Designing a minibinder against a putative reeler protein

How can one small protein hold both a greasy helix and a patch of loops and strands that mixes aromatic rings with charges? Oily surfaces need close packing, while charged groups and exposed backbone need polar partners. That is the problem posed here by a putative reeler protein from sand flies (Phlebotominae), and the starting design meets it with three helices and 75 residues. All structures and changes in binding described here are computed predictions, not measurements.

The target's sequence is: MFKLLFVLGLCIVQIFAENPKFNCDFNSVHGVPSQPADTLPYNLKVSGYTYNPGTTITVTIDGDTFRGFYIRAFDETTKEPLGTWNGSTSVRAMDRCFAAMQNDREDKESVELKWSSPLEGNGKVYFKALVMKDYSTYWSDLILKEN

The starting binder's sequence is: MLEFLFKLFMKQVDGDDFSKVEKIFKDIMNLFIDIFIDINFPDEDPEEREKLKKELKEKADLIIEQLYMKYLMQN

Modelled complex:
């Protein structure tokens, strides 16, 4: 009892002293280089790149087994992240980062991700993705955009 | 320190409940922040106490979310 309260008190003091910023860029998280782009075993398909209010875009990842992914949508003109992702038991929507990632640690052979446009505006989007086969094997900076 | 508690808490997790685990851990930490401020700053202006609670809860939530993301990406 007292040891737990003491540790929790130290945690609160630590939180008080910090100025945390949430890092939405995972390119350097693993401390291991990403795999060469020409070795990518996955197919990443996008249903479209144009959005209006109410647009839903589907992104599919398949072709081989993977444990993780991280994907964000960006407006082609402003280069700012936008939109929302549908969450599920297997997909975590990260609204803070305008991103979707896995919500489990299991091997997957396919995932279907749904992106929803902002309530207002129109334009074109591109996607930046990362796919992780395992802890040390991942492909980052996968750009999905209209030709 | 918070990372250490987070890792201990995650050892209690059964597979498919990862999103519930994050919420539970956040709720526990937010509760202790309330208690900590109430106990240690009882004479402060109530408005300033609530502002401090809110700031600490926001900081804690950010740290926990980052730890959870790192945990999921380690697989």
């Amino acid at each position: 009892m007292f040891k737990l309260l003491f540790v929790l008190g130290l945690c609160i003091v630590q939180i008080f002293a910090e100025n945390p910023k949430f890092n939405c860029d995972f390119n350097s998280v693993h401390g291991v280089p990403s795999q060469p782009a020409d070795t990518l075993p996955y197919n990443l398909k996008v249903s479209g790149y144009t959005y209006n209010p109410g647009t839903t875009i589907t992104v599919t990842i398949d072709g081989d087994t993977f444990r993780g992914f991280y994907i964000r949508a960006f407006d082609e003109t402003t280069k700012e992240p936008l939109g929302t992702w549908n969450g599920s038991t297997s997909v975590r929507a990260m609204d803070r980062c305008f991103a979707a990632m896995q919500n489990d640690r299991e091997d997957k052979e396919s995932v279907e991700l749904k992106w929803s446009s902002p309530l207002e505006g129109n334009g074109k989007v591109y996607f930046k993705a990362l796919v992780m086969k395992d802890y040390s094997t991942y492909w980052s900076d996968l750009i999905l955009k209209e030709n | 320190m918070l990372e250490f508690l987070f890792k201990l808490f995650m050892k209690q997790v059964d597979g498919d409940d990862f999103s519930k685990v994050e919420k539970i851990f956040k709720d526990i930490m937010n509760l202790f922040i309330d208690i900590f401020i109430d106990i240690n700053f009882p004479d402060e202006d109530p408005e300033e106490r609530e502002k401090l609670k809110k700031e600490l809860k926001e900081k804690a939530d950010l740290i926990i979310e980052q730890l959870y993301m790192k945990y999921l990406m380690q697989n």

Every swap is made in the binder, and each mutant is built on and compared with the current lead, the best design so far.

What does M29F+Q74R do, in helix 2 and the C-terminal tail? Predicted binding is essentially unchanged, so neither swap is kept. Phe29 settles against the target's Leu8, Cys11, Ile12 and Ile15, a surface that methionine only grazed, while Arg74 rests on the target's Tyr135 as glutamine did. Hydrogen bonds lost from the binder's Met1 and Asn75 may offset the added packing.

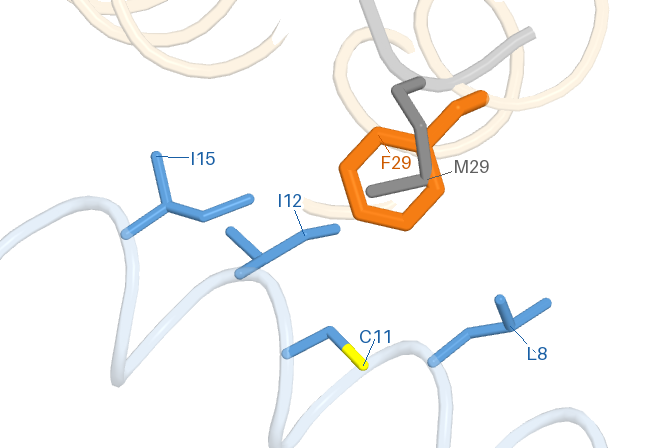
M29F, with the old side chain in gray, the new one in orange, and the target's Leu8, Cys11, Ile12 and Ile15 in blue. Throughout, dashed lines are the polar contacts of just the one model drawn; a bond that most other predictions lack is treated as absent in the text.

How does L62I+I63M fare in helix 3? Predicted binding is greatly improved, and this mutant becomes the current lead. Ile62 keeps leucine's contacts with the target's Pro20, Phe22 and Arg96. Ile63 reached only Pro20, but the longer, flexible Met63 also meets Gln14, Ile15 and Glu18, plausibly filling space where the target's helix ends. The binder's Glu58 also gains a salt bridge to Arg96.

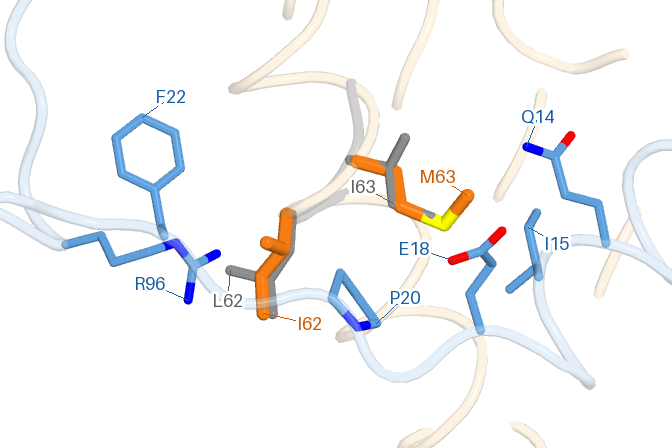
L62I+I63M beside the target's Gln14, Ile15, Glu18, Pro20, Phe22 and Arg96.

What happens with N75Q at the C-terminus? The mutant ranks lower. Asn75 lies against the target's Arg67 and Arg105, whereas the longer glutamine leaves Arg67 and gains a hydrogen bond to Arg105. This trade does not clearly explain the drop.

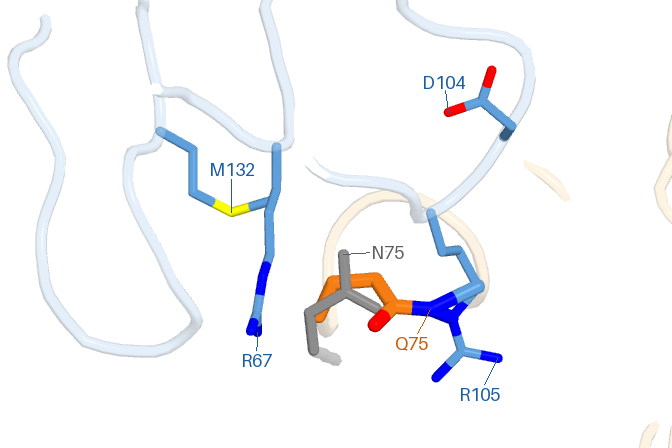
N75Q near the target's Arg67, Asp104, Arg105 and Met132.

What is the effect of L5Y in helix 1? It is predicted to impair binding. Leu5 packs against Val7, Leu8 and Cys11 on the target's helix, and tyrosine loses Leu8. Its polar hydroxyl may sit poorly on so oily a surface.

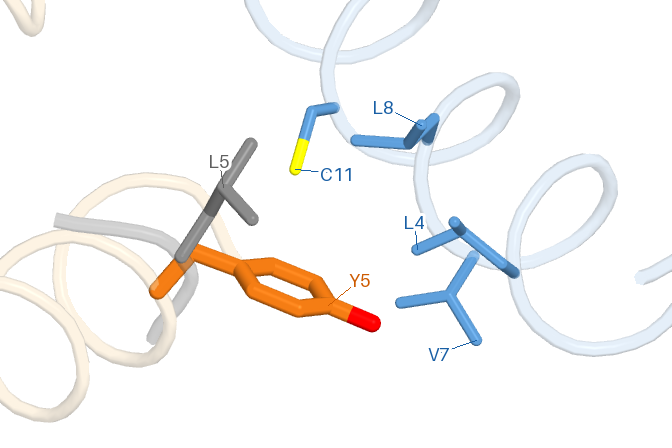
L5Y against the target's Leu4, Val7, Leu8 and Cys11.

Where does F36L+A60L, spanning helices 2 and 3, leave the design? Predicted binding is reduced. Position 36 still touches the target's Ile12 and position 60 its Ile15, so the direct contacts explain little. Elsewhere the binder's Glu58 loses its salt bridge to Arg96, hinting that the resized side chains shift the helices.

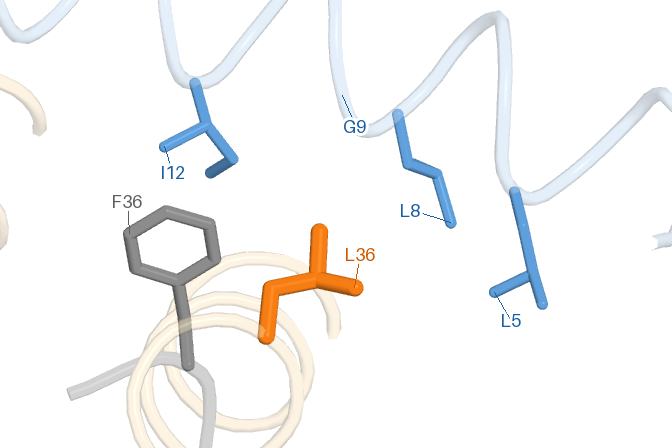
F36L beside the target's Leu5, Leu8, Gly9 and Ile12.

What does M63I do in helix 3? This reversal ranks lower. Isoleucine retains the target's Pro20 but gives up Gln14, Ile15 and Glu18. Because Ile62 stays in place, the comparison isolates a benefit from Met63, probably its reach.

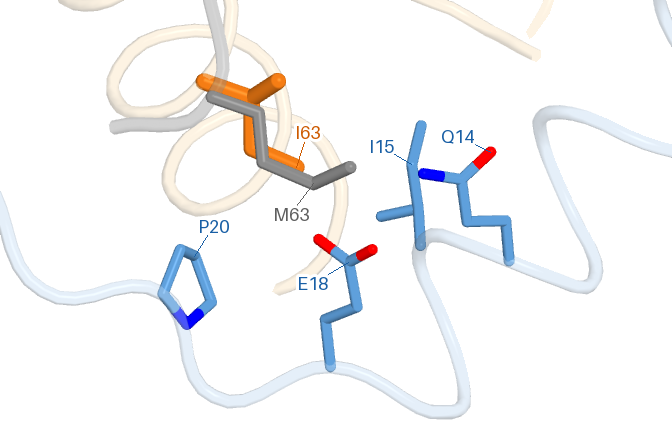
M63I beside the target's Gln14, Ile15, Glu18 and Pro20.

How does the design respond to S19V in helix 2? The swap is predicted to impair binding. Serine lies against the target's Thr89, while valine moves to Asn103, and the binder's Asp16 ends up near the like-charged Glu106. A branched, nonpolar side chain may crowd these polar loops.

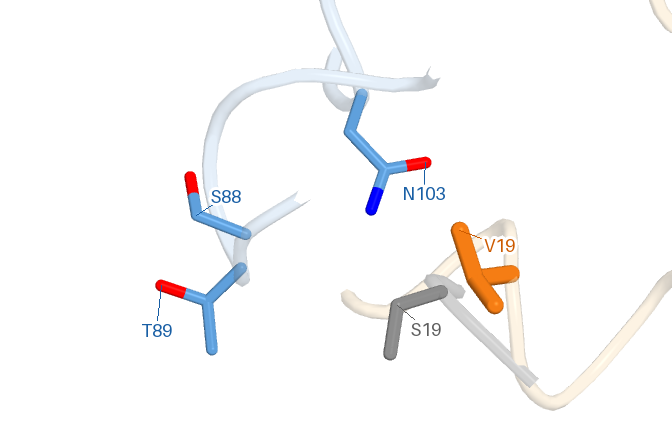
S19V near the target's Ser88, Thr89 and Asn103.

What comes of L52M+K59Y in helix 3? The mutant ranks far lower, and no reliable complex is predicted. In the current lead, Leu52 touches the target's Phe16, and Lys59 lies along Ile15, Glu18 and Pro20 while hydrogen-bonding to the backbone of Phe16 and Glu18. Lysine suits the exposed carbonyls at a helix end, so its loss is the likelier cause, though neither swap is tested alone.

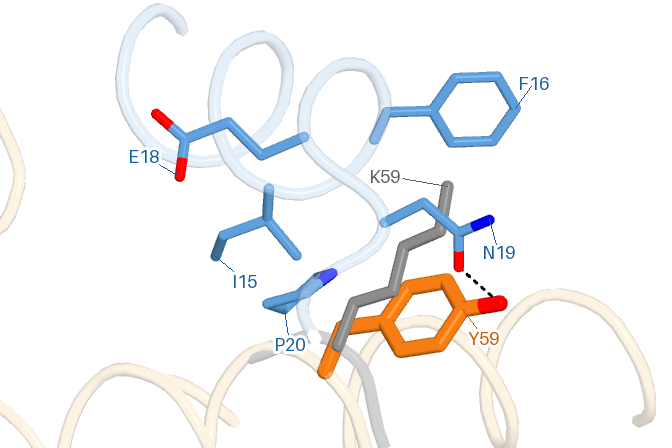
K59Y at the target's Ile15, Phe16, Glu18, Asn19 and Pro20.

What about L5F+M69F, in helices 1 and 3? Predicted binding is improved, and both swaps enter the current lead. Phe5 keeps leucine's partners and adds the target's Leu4, offering a ring without tyrosine's hydroxyl. Phe69 retains the target's Phe22, Tyr70 and Met101 and trades Phe26 for Val29 and Met94. Both rings suit their hydrophobic surroundings, but their contributions cannot be separated.

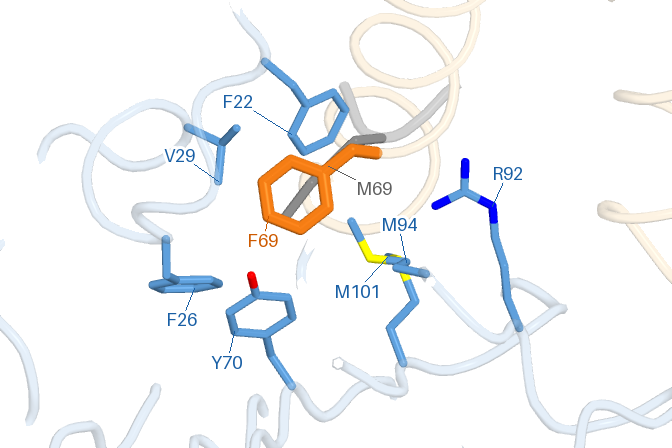
M69F among the target's Phe22, Phe26, Val29, Tyr70, Arg92, Met94 and Met101.

How does L2I+E65Q compare, again in helices 1 and 3? It ranks far lower, and the binder shifts on the target. Ile2 touches the target's Ile12 in place of Cys11 and loses the backbone hydrogen bond to Gln14. Neutral Gln65 still hydrogen-bonds to the target's Arg92, but loses Phe22 and the salt bridge to Arg96. Either swap could have loosened an anchor.

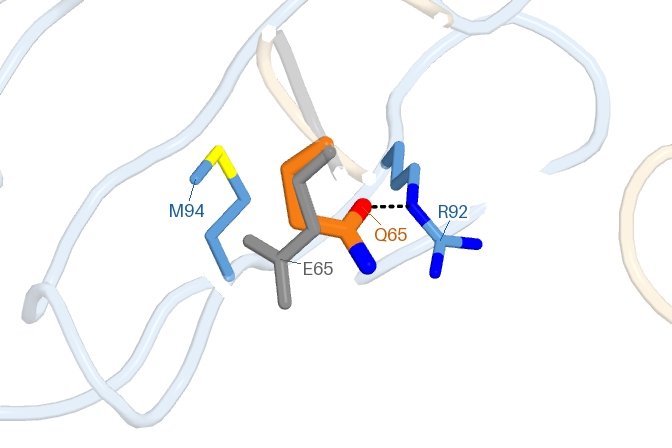
E65Q near the target's Arg92 and Met94, with the old binder overlaid on the new pose.

What does S19E+F36M do in helix 2? Predicted binding is sharply reduced. Ser19 now hydrogen-bonds to the target's Asn103 through both backbone and side chain, and glutamate loses the backbone bond. Met36 only brushes the target's Ile12, where phenylalanine sat firmly. The fit seems to loosen at both sites.

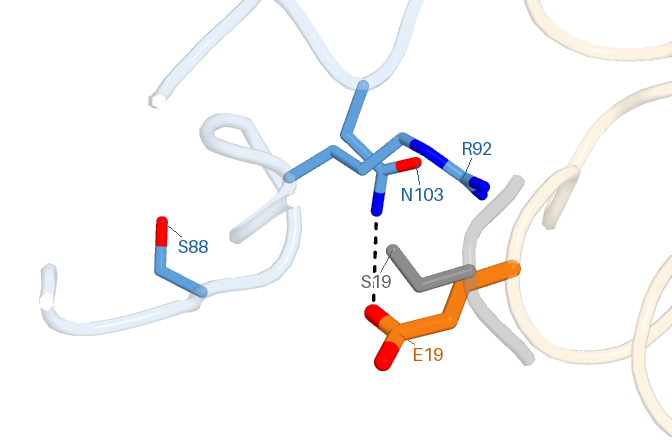
S19E near the target's Ser88, Arg92 and Asn103.

How does F5A+Q74F fare, near the two ends of the chain? It is predicted to impair binding. Ala5 loses the target's Leu4 and scarcely reaches Val7, Leu8 and Cys11. Phe74 leaves the target's Tyr135 for Phe26, Val29 and His30, which apparently does not make up for uncovering the oily helix.

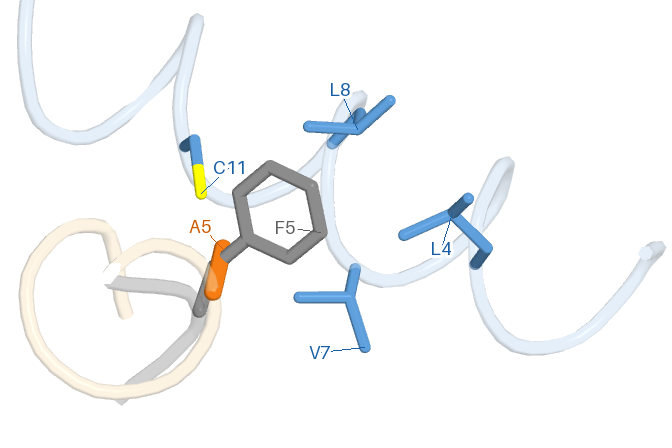
F5A facing the target's Leu4, Val7, Leu8 and Cys11.

What follows from F18D+M63W, in helices 2 and 3? The mutant ranks far lower. Asp18 forms a salt bridge to the target's Arg105 but gives up phenylalanine's packing along that loop and the backbone hydrogen bonds to Asn103. Trp63 meets the target's Glu18, Asn19 and Pro20 but loses Gln14 and Ile15, perhaps being too broad for methionine's niche. Either change could be responsible.

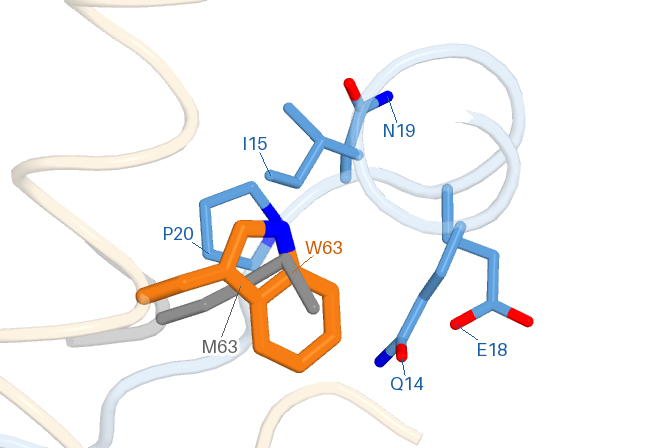
M63W beside the target's Gln14, Ile15, Glu18, Asn19 and Pro20.

What is the result of D17S+S19G, around the start of helix 2? Predicted binding is about the same, and the current lead stands. Both positions lose their hydrogen bonds to the target's Asn103, and Ser17 has no lasting contact. New bonds from the binder's Tyr68 to Asn103 and Tyr71 to Arg105 may compensate.

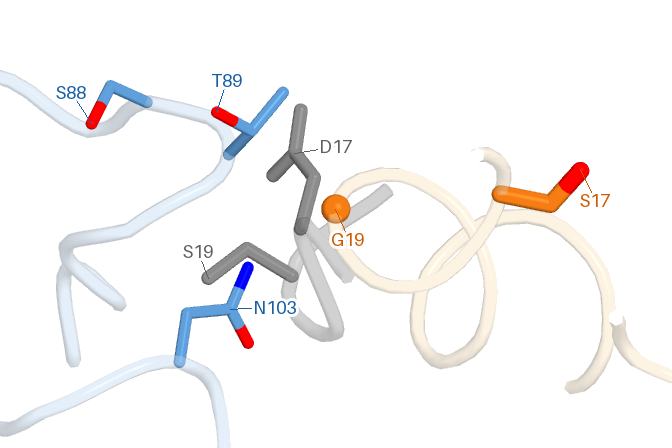
D17S+S19G near the target's Ser88, Thr89 and Asn103, with the old binder overlaid on the new pose.

What does L56Q do in helix 3? It is predicted to improve binding and is carried forward. Glutamine keeps leucine's contact with the target's Phe16 but loses Ile15. Meanwhile the binder's Phe36 and Ile37 close onto Phe16, and Lys59 gains a hydrogen bond to the backbone of Ile15. The benefit therefore seems to come from the neighbors settling into place.

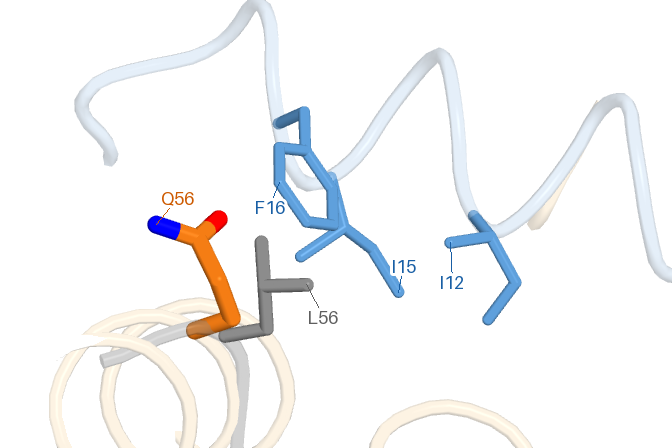
L56Q beside the target's Ile12, Ile15 and Phe16.

How about F32A in helix 2? The mutant ranks higher and becomes the current lead. Phe32 lay against the target's Leu8, and alanine only skims Leu8 and Ile12, but the binder's Met29 now packs against Leu8. Removing the ring may let the helices nest more comfortably.

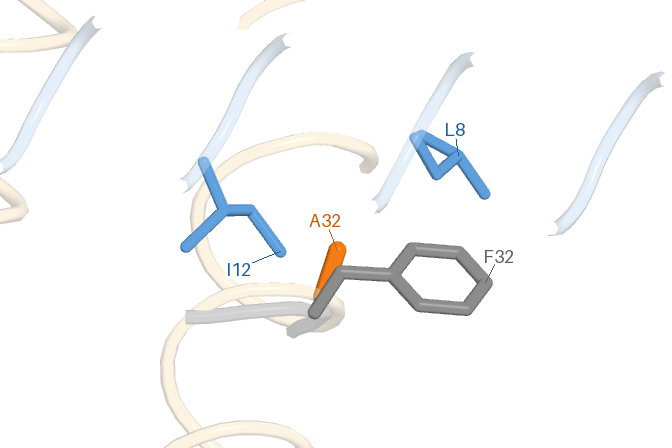
F32A facing the target's Leu8 and Ile12.

What happens with I62E+E65Y in helix 3? Predicted binding is greatly reduced, with no trustworthy model of the complex. Ile62 covered the target's Pro20, Phe22 and Arg96, and Glu65 paired with Arg96. Putting a charge on that largely nonpolar patch and removing the salt bridge are both plausible causes.

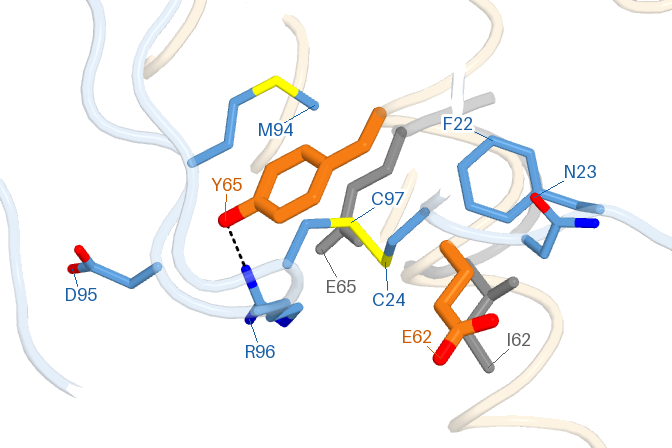
I62E+E65Y near the target's Phe22, Met94, Asp95 and Arg96.

What does N75Q do at the C-terminus of the current lead? This time predicted binding is unchanged, and Asn75 stays. Glutamine loses asparagine's hydrogen bonds to the target's Arg105, but still lies against it and keeps a backbone bond to Arg67. The swap's effect apparently depends on the rest of the design.

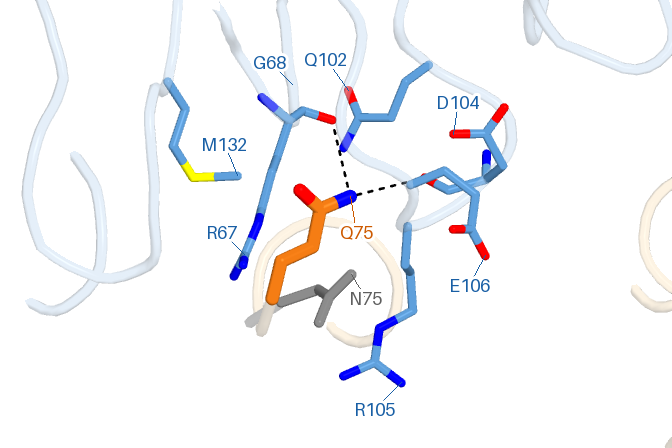
N75Q near the target's Arg67, Gln102, Asp104 and Arg105.

How does F18A+Y68M fare, in helices 2 and 3? Predicted binding is improved, and both swaps are kept. Ala18 gives up the target's Asp104 but forms backbone hydrogen bonds with Asn103, and the binder's Asp17 and Ser19 bond to Asn103 too. Met68 keeps tyrosine's packing on the target's Arg92 but loses its bond to Asn103. Together, the slimmer side chains may let helix 2 approach this loop.

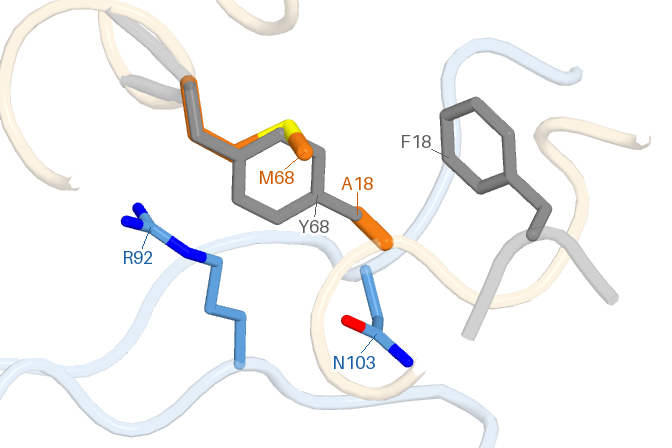
F18A+Y68M near the target's Arg92 and Asn103, with the old binder overlaid on the new pose.

That mutant is the best design overall. It carries L5F+F18A+F32A+L56Q+L62I+I63M+Y68M+M69F, ranks far higher than the start, and has a confidently predicted interface.

Its sequence is: MLEFFFKLFMKQVDGDDASKVEKIFKDIMNLAIDIFIDINFPDEDPEEREKLKKEQKEKADIMIEQLMFKYLMQN

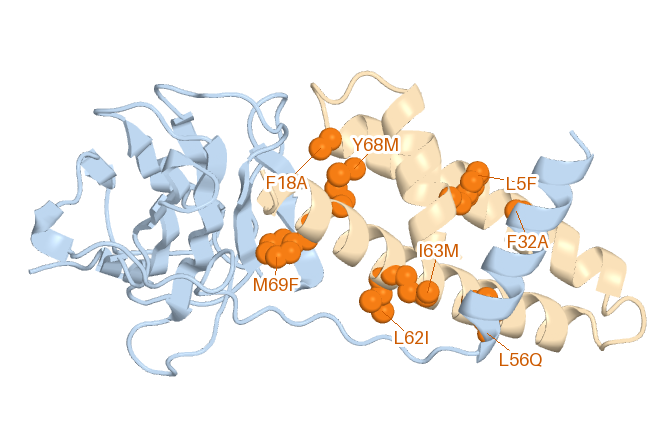
The final complex, with the target in pale blue, the binder in pale orange, and side chains that differ from the start as orange spheres.

What, then, does this target want? The predictions favor hydrophobic side chains fitted to each patch: the binder's Phe5 and Phe36 on the target's oily helix, Met63 where that helix ends, Ile62 over Pro20 and Phe22, and Phe69 beside Tyr70 and Met101. They favor keeping Lys59 at the target's exposed backbone and Glu65 at Arg96. They also favor less bulk in places, with alanine at binder position 32, glutamine at 56, and Ala18 with Met68 near the target's Asn103.

The predictions argue against tyrosine at binder position 5, isoleucine at 63, and valine at 19, where small side chains fit best. Mutants that replace Phe36, Lys59 or Glu65 also rank lower, though each carries a second swap. Support is firmest for Met63, Gln56 and Ala32, whose effects are each isolated by a single swap.